Interviewer: This site on a Halomonas MmcQ/YjbR family DNA-binding protein mixes oily side chains with polar and charged ones. A binder has to cover the former without stranding the latter away from water.

The target is: MTDTDFRMLAMGLPGAVEHAHMNHPDFRVSGKIFASLGYPDDAWGTVMLTPEEQQHFIAENPEGFQPAPGEWGEQGCTSVHLASVDHHQVRAALIAAWRDKAPRRMTEHFQE

The starting minibinder is: MSSRRRVLKSRTKTFRAKEPGLGISEGEAERRLLYILIAKQGNPEILEEKVEEFVNEYGGYIVTLSYNLVEDEDEDEIYVEILDVEVEEDPENQ

A model of the two together, with the target as the first chain:
């Protein structure tokens, strides 16, 4: 999939807005970052998962989902290789990241 | 029905090492700062501490962090909303 596809999936989630930091897109819900694009380059996205969620996606597709380096990866920060994933895998990861950051009042009414 | 989220204050802080640090590219610096922002946006004191540690270790960059401190009464939570992060080469550490 492309960086545009990733952006569209992230922006499809309730309350998601696009911002930027250091000239790279990030995606936020209620001011909290749950995903980004462009690190190290446009072939990669990033999703903020729990360690348990991260293990699930890596086990399902180890070419597409990799822990971020060092302590950040151990905390659940996950790199997404866009060429090695499909839309349903990325949508599931973005929903997980969004649920982890979104307020309960928003997630209670969310239907996948 | 007033705001459930309230900005308590806005802060801008510049971080700069006193000594030359380890060399890294600007892209690598930005990537490491991204991880700090995402992982520590729940705690402003830890966020600033980690940015300061990064700058002191790598010394070659001046980092300017701007953020709001936000209270969400419904979630009983105080967190950081990142407004801007600027990274520029430090001319004194070339």
């Amino acid at each position: 999939m492309t960086d545009t596809d990733f952006r569209m999936l992230a922006m499809g989630l309730p309350g998601a807005v696009e911002h930027a930091h250091m000239n790279h897109p990030d995606f936020r819900v209620s001011g909290k970052i749950f995903a980004s694009l462009g690190y190290p380059d446009d072939a990669w996205g990033t999703v903020m998962l729990t360690p348990e969620e991260q293990q699930h996606f890596i086990a399902e597709n180890p070419e597409g989902f990799q822990p971020a380096p060092g302590e950040w990866g151990e905390q659940g920060c996950t790199s997404v290789h866009l060429a090695s994933v499909d839309h349903h895998q990325v949508r599931a990861a973005l929903i997980a990241a969004w649920r982890d950051k979104a307020p309960r009042r928003m997630t209670e009414h969310f239907q996948e | 029905m007033s705001s459930r989220r309230r900005v308590l204050k806005s802060r801008t802080k510049t971080f700069r090492a006193k000594e030359p640090g380890l060399g890294i590219s600007e892209g690598e610096a930005e990537r490491r700062l991204l991880y700090i922002l995402i992982a520590k946006q729940g705690n402003p004191e830890i966020l600033e501490e980690k940015v300061e540690e990064f700058v002191n270790e790598y010394g070659g960059y001046i980092v300017t962090l701007s953020y709001n401190l936000v209270e969400d009464e419904d979630e009983d939570e105080i967190y950081v909303e990142i407004l801007d992060v600027e990274v520029e080469e430090d001319p004194e550490n070339q």

What kind of evidence do we have?

Designer: All the structures and binding effects here are predicted, and none is an experimental measurement. Each mutant is compared with its parent, the best binder so far.

Interviewer: What does E30N+L33D do?

Designer: Glu30 and Leu33, in the binder's first helix, both rest against target Met22. The mutant scores below the parent and has no reliable pose. A charged aspartate is probably a poor neighbour for methionine, though either mutation could be responsible.

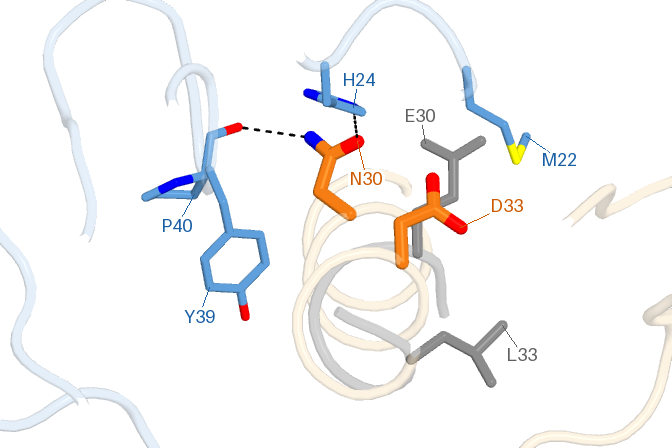
E30N+L33D near target Met22 and His24, with old side chains gray, new ones orange and target residues blue. Only one of the repeated predictions is pictured each time, with dashes for its possible hydrogen bonds; the text goes by what most predictions agree on, which may be fewer bonds.

Interviewer: And L34Y+E81Y?

Designer: Helix residue Leu34 touches target His21 and Tyr39, while Glu81, in the binder's third strand, meets target Gly31. The pair comes out behind in the prediction, with its placement uncertain. Either ring might crowd its surroundings.

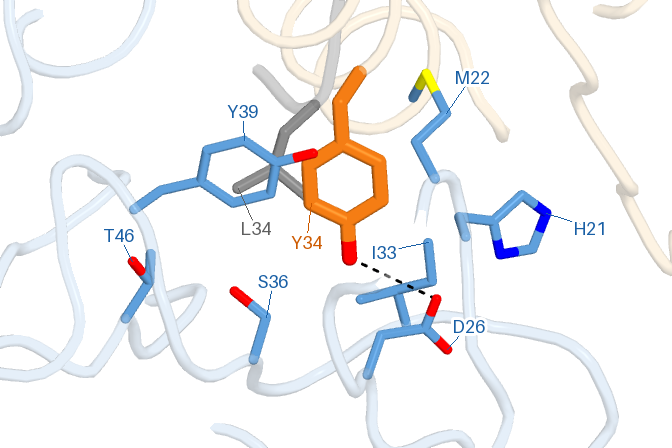
L34Y with target His21, Ser36 and Tyr39.

Interviewer: What about R31M+E81A?

Designer: Arg31 lies along target Tyr39 from the helix, and Glu81 again starts beside target Gly31. This scores far below the parent. Losing polar groups may matter, but without a trustworthy pose, contacts cannot explain the drop.

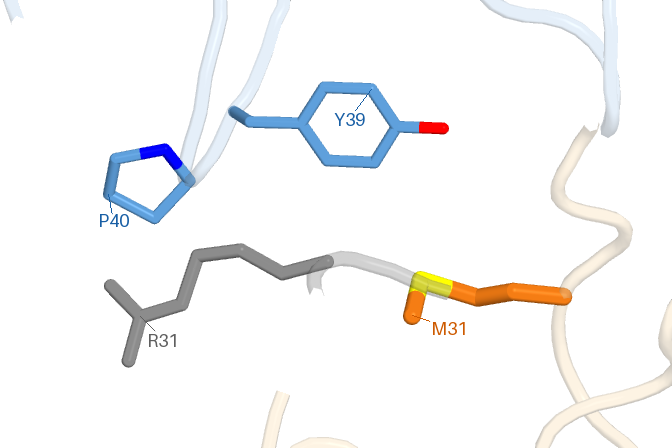
R31M laid onto the parent's pose, beside target Tyr39 and Pro40.

Interviewer: How does E30Q+Y35M fare?

Designer: Glu30 touches target Met22, and helix residue Tyr35 nestles among target Ala68, Pro69, Trp72 and Cys77. The prediction is about level, so the parent stays. Gln30 keeps its contact, while Met35 meets target Tyr39, Trp72 and Cys77, and binder Leu34 shifts to target His24. Apparently neither the charge at 30 nor the ring at 35 is essential.

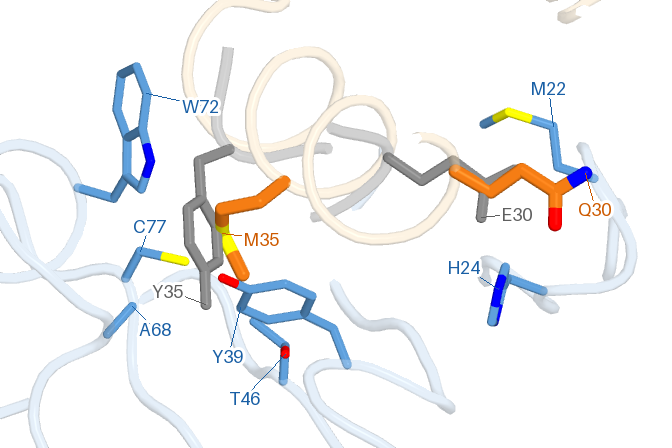
E30Q+Y35M with target Met22, Tyr39, Trp72 and Cys77.

Interviewer: And E30S+E75V?

Designer: Besides Glu30, this alters loop residue Glu75, which touches target Pro103 and Arg104 and hydrogen-bonds to the latter's backbone. The pair is expected to hurt, and no clear pose emerges. Valine's side chain cannot make that bond, and serine may be too short to cover target Met22.

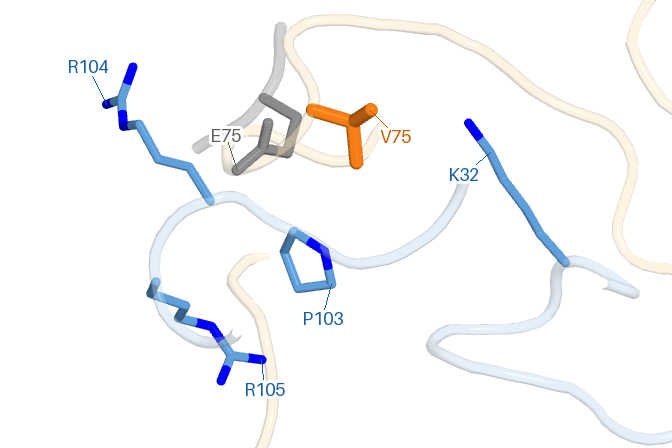
E75V beside target Pro103, Arg104 and Arg105.

Interviewer: What happens with Q41M+E75L?

Designer: Gln41, just past the helix, contacts target Lys32 and Ile33 and bonds to the Ile33 backbone, much as Glu75 does with target Arg104. The mutant comes out behind. Its position is unresolved, but both replacements lack the polar tips those bonds use, a plausible cost.

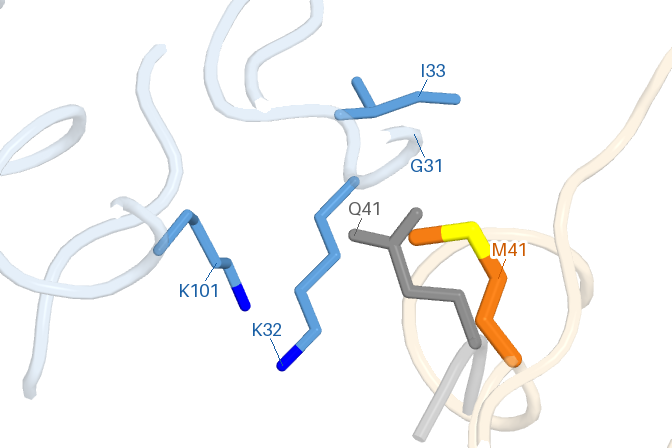
Q41M beside target Lys32 and Ile33.

Interviewer: And K40N+L83K?

Designer: Helix residue Lys40 leans on target Trp72, and strand residue Leu83 grazes target His19. The result is essentially unchanged, and neither mutation is kept. Neither new residue holds a steady contact. Binder Gln41 also loses its packing against target Ile33, and binder Asp74 its salt bridge to target Arg105, so these contacts seem dispensable here.

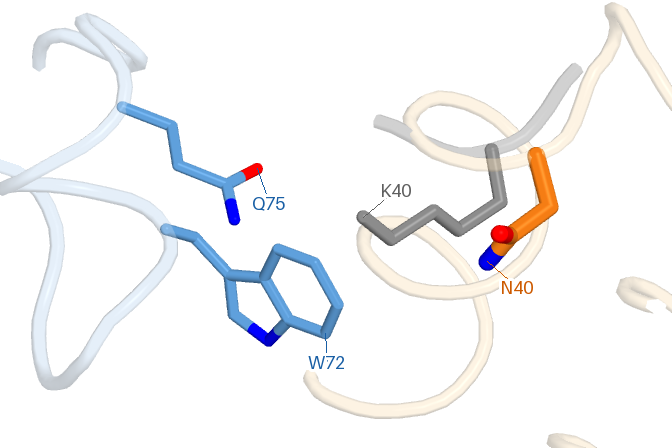
K40N with target Trp72 and Gln75.

Interviewer: What about Y35F+L83I?

Designer: Tyr35 occupies the patch around target Trp72, while Leu83 hardly reaches the target. The mutant scores alongside the parent, which stays. Phe35 preserves the same packing and Ile83 finds no stable partner, suggesting that the tyrosine hydroxyl adds little in this parent.

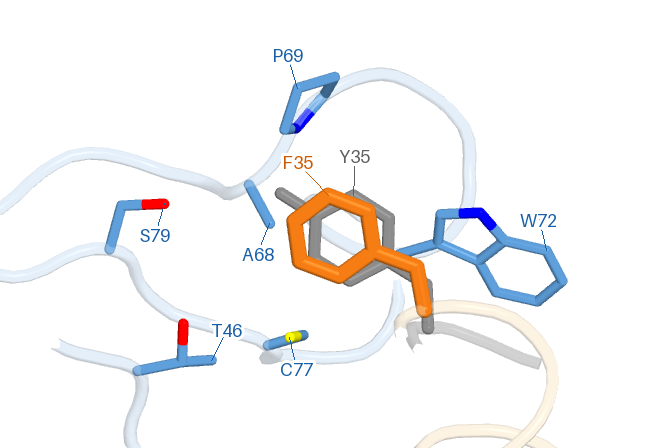
Y35F among target Ala68, Pro69, Trp72 and Cys77.

Interviewer: How about R5M+L33E?

Designer: Arg5, in the first strand, brushes target Ser30 and Gly31, and Leu33 covers target Met22. This falls behind in the prediction, with no dependable pose. An acid beside that methionine is again suspect, although it isn't tested alone.

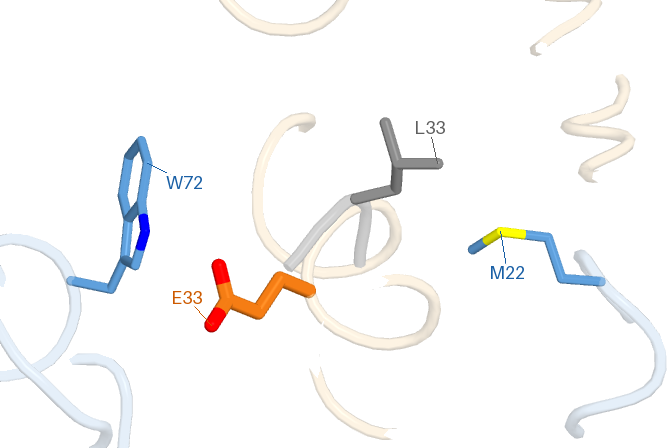
L33E laid onto the parent's pose, with target Met22 and Trp72.

Interviewer: And R5K+I82V?

Designer: Arg5 has those faint contacts, and the backbone of strand residue Ile82 hydrogen-bonds to target Arg28. The pair scores below the parent and cannot be placed confidently. The contacts don't explain this, since lysine keeps the charge and valine the same backbone groups.

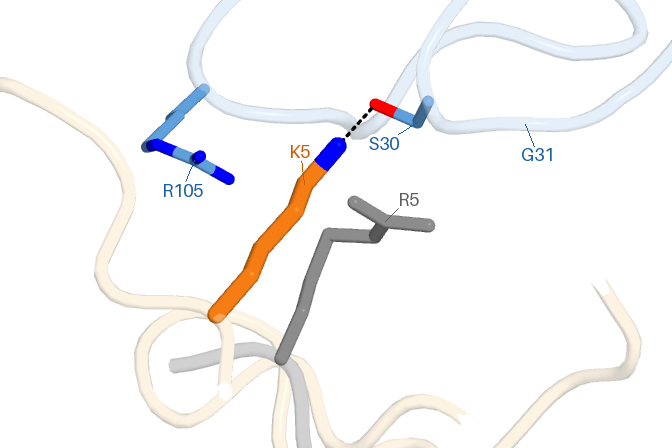
R5K near target Ser30, Gly31 and Arg105.

Interviewer: What does R5N+L33I do?

Designer: It replaces the arginine skimming target Ser30 and Gly31 and the leucine on target Met22. The prediction hardly moves, and the parent stays. Asn5 and Ile33 lightly touch target Ser30 and Met22, respectively, while binder Leu34 moves onto target Met22 and His24. Staying hydrophobic at 33 may be enough.

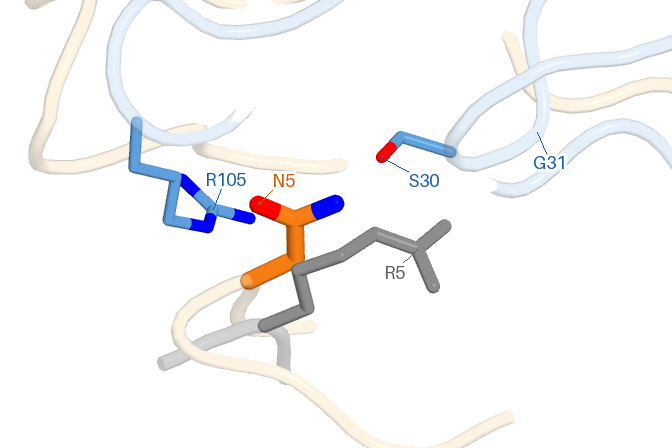
R5N near target Ser30 and Gly31.

Interviewer: And E30W+Q41T?

Designer: Glu30 sits against target Met22, and Gln41 bonds to the backbone of target Ile33. These mutations are expected to hurt. No convincing pose results, so I can only suggest that tryptophan is too bulky or threonine too short.

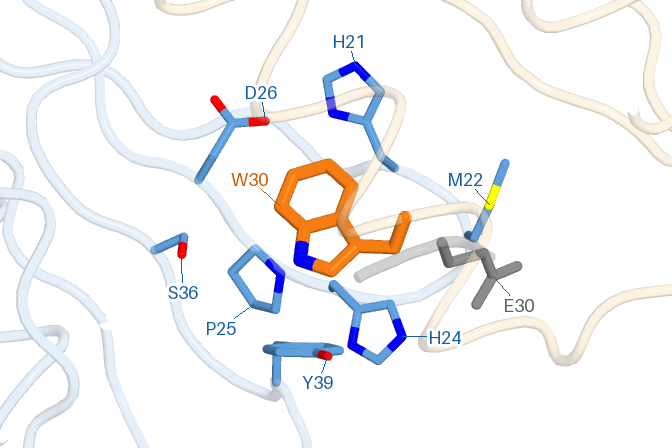
E30W with target His21, Met22 and His24.

Interviewer: What about L34Q+K40Y?

Designer: Leu34 contacts target His21 and Tyr39, and Lys40 contacts target Trp72. The modelled interface improves greatly, and this becomes the parent. Gln34 retains leucine's packing and adds a hydrogen bond to target Ser36. Tyr40 bonds to target Glu71 and Gln75, also resting against the latter. Binder Arg32 replaces binder Ala39 against target Trp72. Both new side chains seem to pair surface coverage with hydrogen bonding, but their contributions aren't separated.

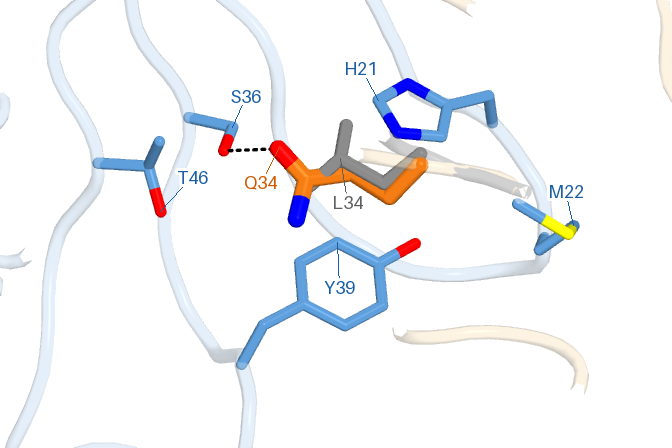
L34Q among target His21, Ser36 and Tyr39.

Interviewer: How does M1G+Y79F compare?

Designer: Binder Met1 has no lasting target contact. Strand residue Tyr79 lies on target Lys32 and bonds to the backbone of target Ser30. The mutant comes out ahead, and both mutations carry forward. Gly1 remains uninvolved, while Phe79 gives up the bond and lies against target Gly31 and Lys32. A plain ring may fit better there, though Gly1 could contribute.

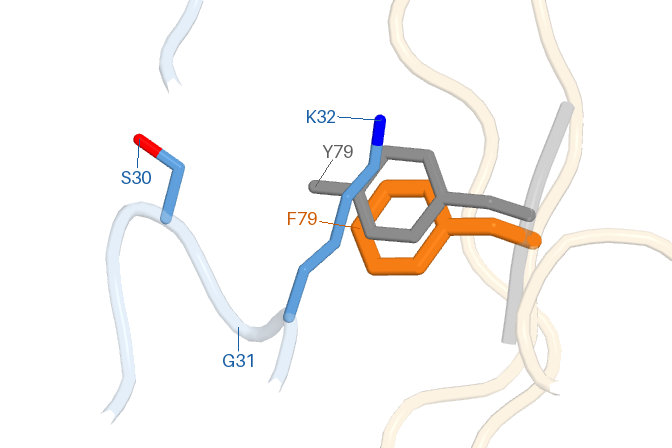
Y79F beside target Ser30, Gly31 and Lys32.

Interviewer: And Q34L+Y35L?

Designer: In this parent, Gln34 bonds to target Ser36 and Thr46 and touches target Tyr39, while Tyr35 meets target Ala68, Pro69 and Trp72. The modelled interface deteriorates sharply. Leu34 touches target His24 instead, Leu35 reaches target Tyr39 and Trp72, and binder Leu33 and Leu37 lose their packing. Since methionine and phenylalanine are tolerated at 35, I suspect the lost glutamine bonds, though leucine's branched shape could also suit 35 poorly.

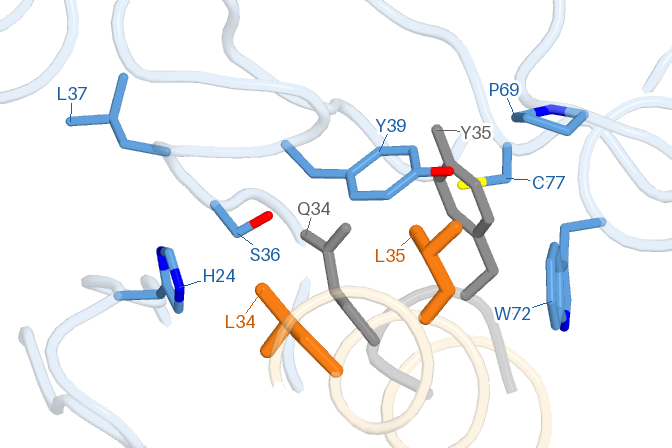
Q34L+Y35L with target His24, Ser36, Tyr39 and Trp72.

Interviewer: What happens with R31Q+I38M?

Designer: Arg31 rests on target Tyr39 and Pro40, and helix residue Ile38 on target Ile33 and Met48. This scores above the parent and replaces it. Gln31 keeps the same neighbours, while Met38 adds target Ala35, Thr46 and Val47. Binder Gln34 switches its bonding to target His21. The longer, flexible methionine probably fills the pocket more fully, although Gln31 may share the credit.

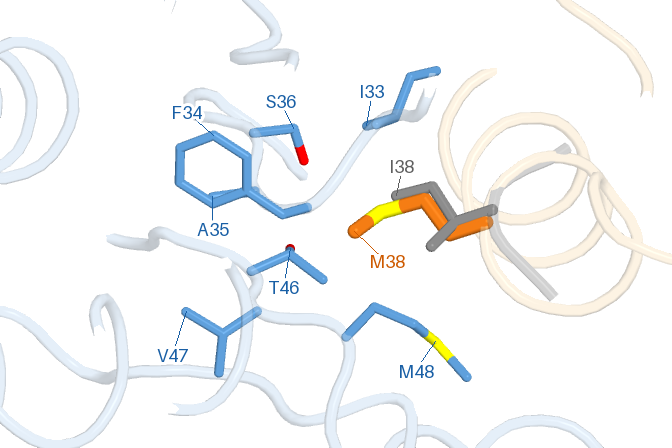
I38M among target Ile33, Ala35, Thr46, Val47 and Met48.

Interviewer: And R5L+A39V?

Designer: Arg5 just reaches target Ser30 and Gly31, as helix residue Ala39 does target Met48, Trp72 and Gln75. The prediction is roughly a tie, so the parent stays. Leu5 settles against target Ser30, Val39 firms up alanine's contacts, and binder Gln34 returns to target Ser36 and Thr46. Extra contact evidently need not improve predicted binding.

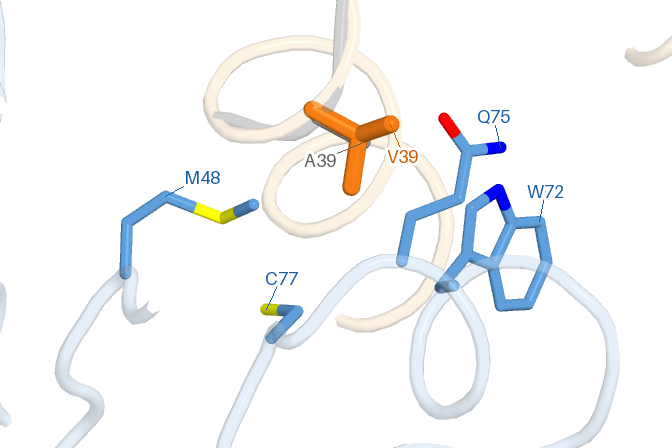
A39V with target Met48, Trp72 and Gln75.

Interviewer: What about L33K+V80R?

Designer: Leu33 covers target Met22, and strand residue Val80 skims target Gly31. The mutant comes out far behind. Lys33 only grazes target Tyr39, and Arg80 has no steady partner. Binder Glu30 leaves target Met22, while binder Gln34 and Leu37 lose target His21. Charge at 33 probably disrupts this patch, consistent with the acidic replacements, though Arg80 might disturb its strand.

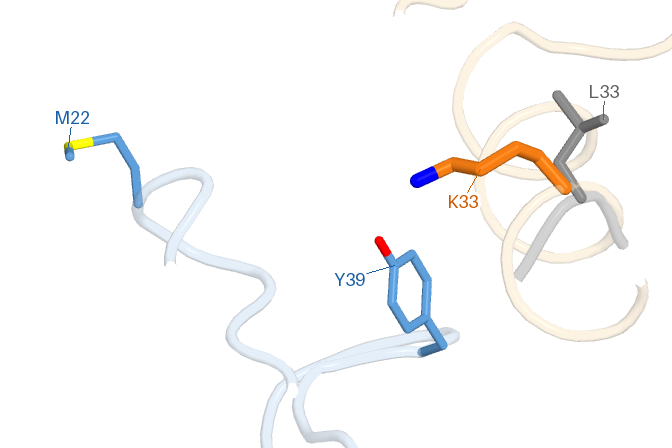
L33K with target Met22 and Tyr39.

Interviewer: Which design is best overall?

Designer: The one carrying M1G+R31Q+L34Q+I38M+K40Y+Y79F. It scores far above the start and has a confidently predicted interface.

Its sequence is: GSSRRRVLKSRTKTFRAKEPGLGISEGEAEQRLQYILMAYQGNPEILEEKVEEFVNEYGGYIVTLSYNLVEDEDEDEIFVEILDVEVEEDPENQ

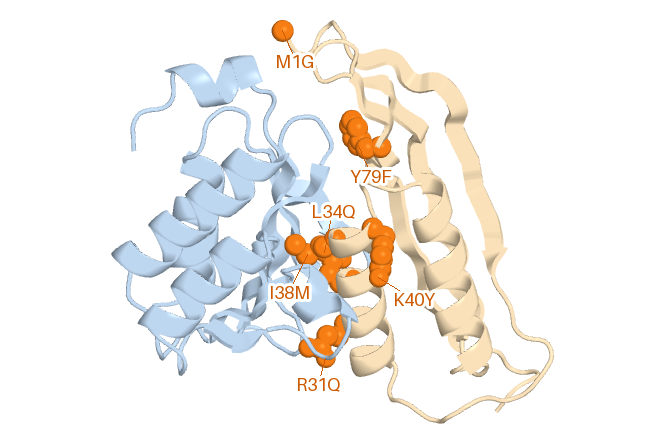
The whole final complex, with the target pale blue, the binder pale orange and side chains that differ from the start as orange spheres.

Interviewer: So what does this target want from a binder?

Designer: The predictions favor a helix that combines hydrophobic packing with well-placed hydrogen bonds. That means glutamine at 34, within reach of target His21, Ser36 and Thr46, methionine at 38 in the pocket by target Ile33 and Met48, and tyrosine at 40 toward target Glu71. They favor leucine or isoleucine at 33 beside target Met22. They accept tyrosine, phenylalanine or methionine at 35 against target Trp72, and glutamine in place of the charged residues at 30 and 31.

Outside the helix, they favor phenylalanine at 79 over target Gly31 and Lys32, and keeping binder Gln41, Glu75, Glu81 and Ile82. In the final model, binder Asp74, Glu75 and Glu77 pair with target Arg105, Arg104 and Lys32, respectively.

Because the mutations come in pairs, each preference is an inference. With that caution, the predictions argue against charge at 33, against leucine or tyrosine at 34, and against giving up the side chains at 41 and 75 that bond to the target's backbone.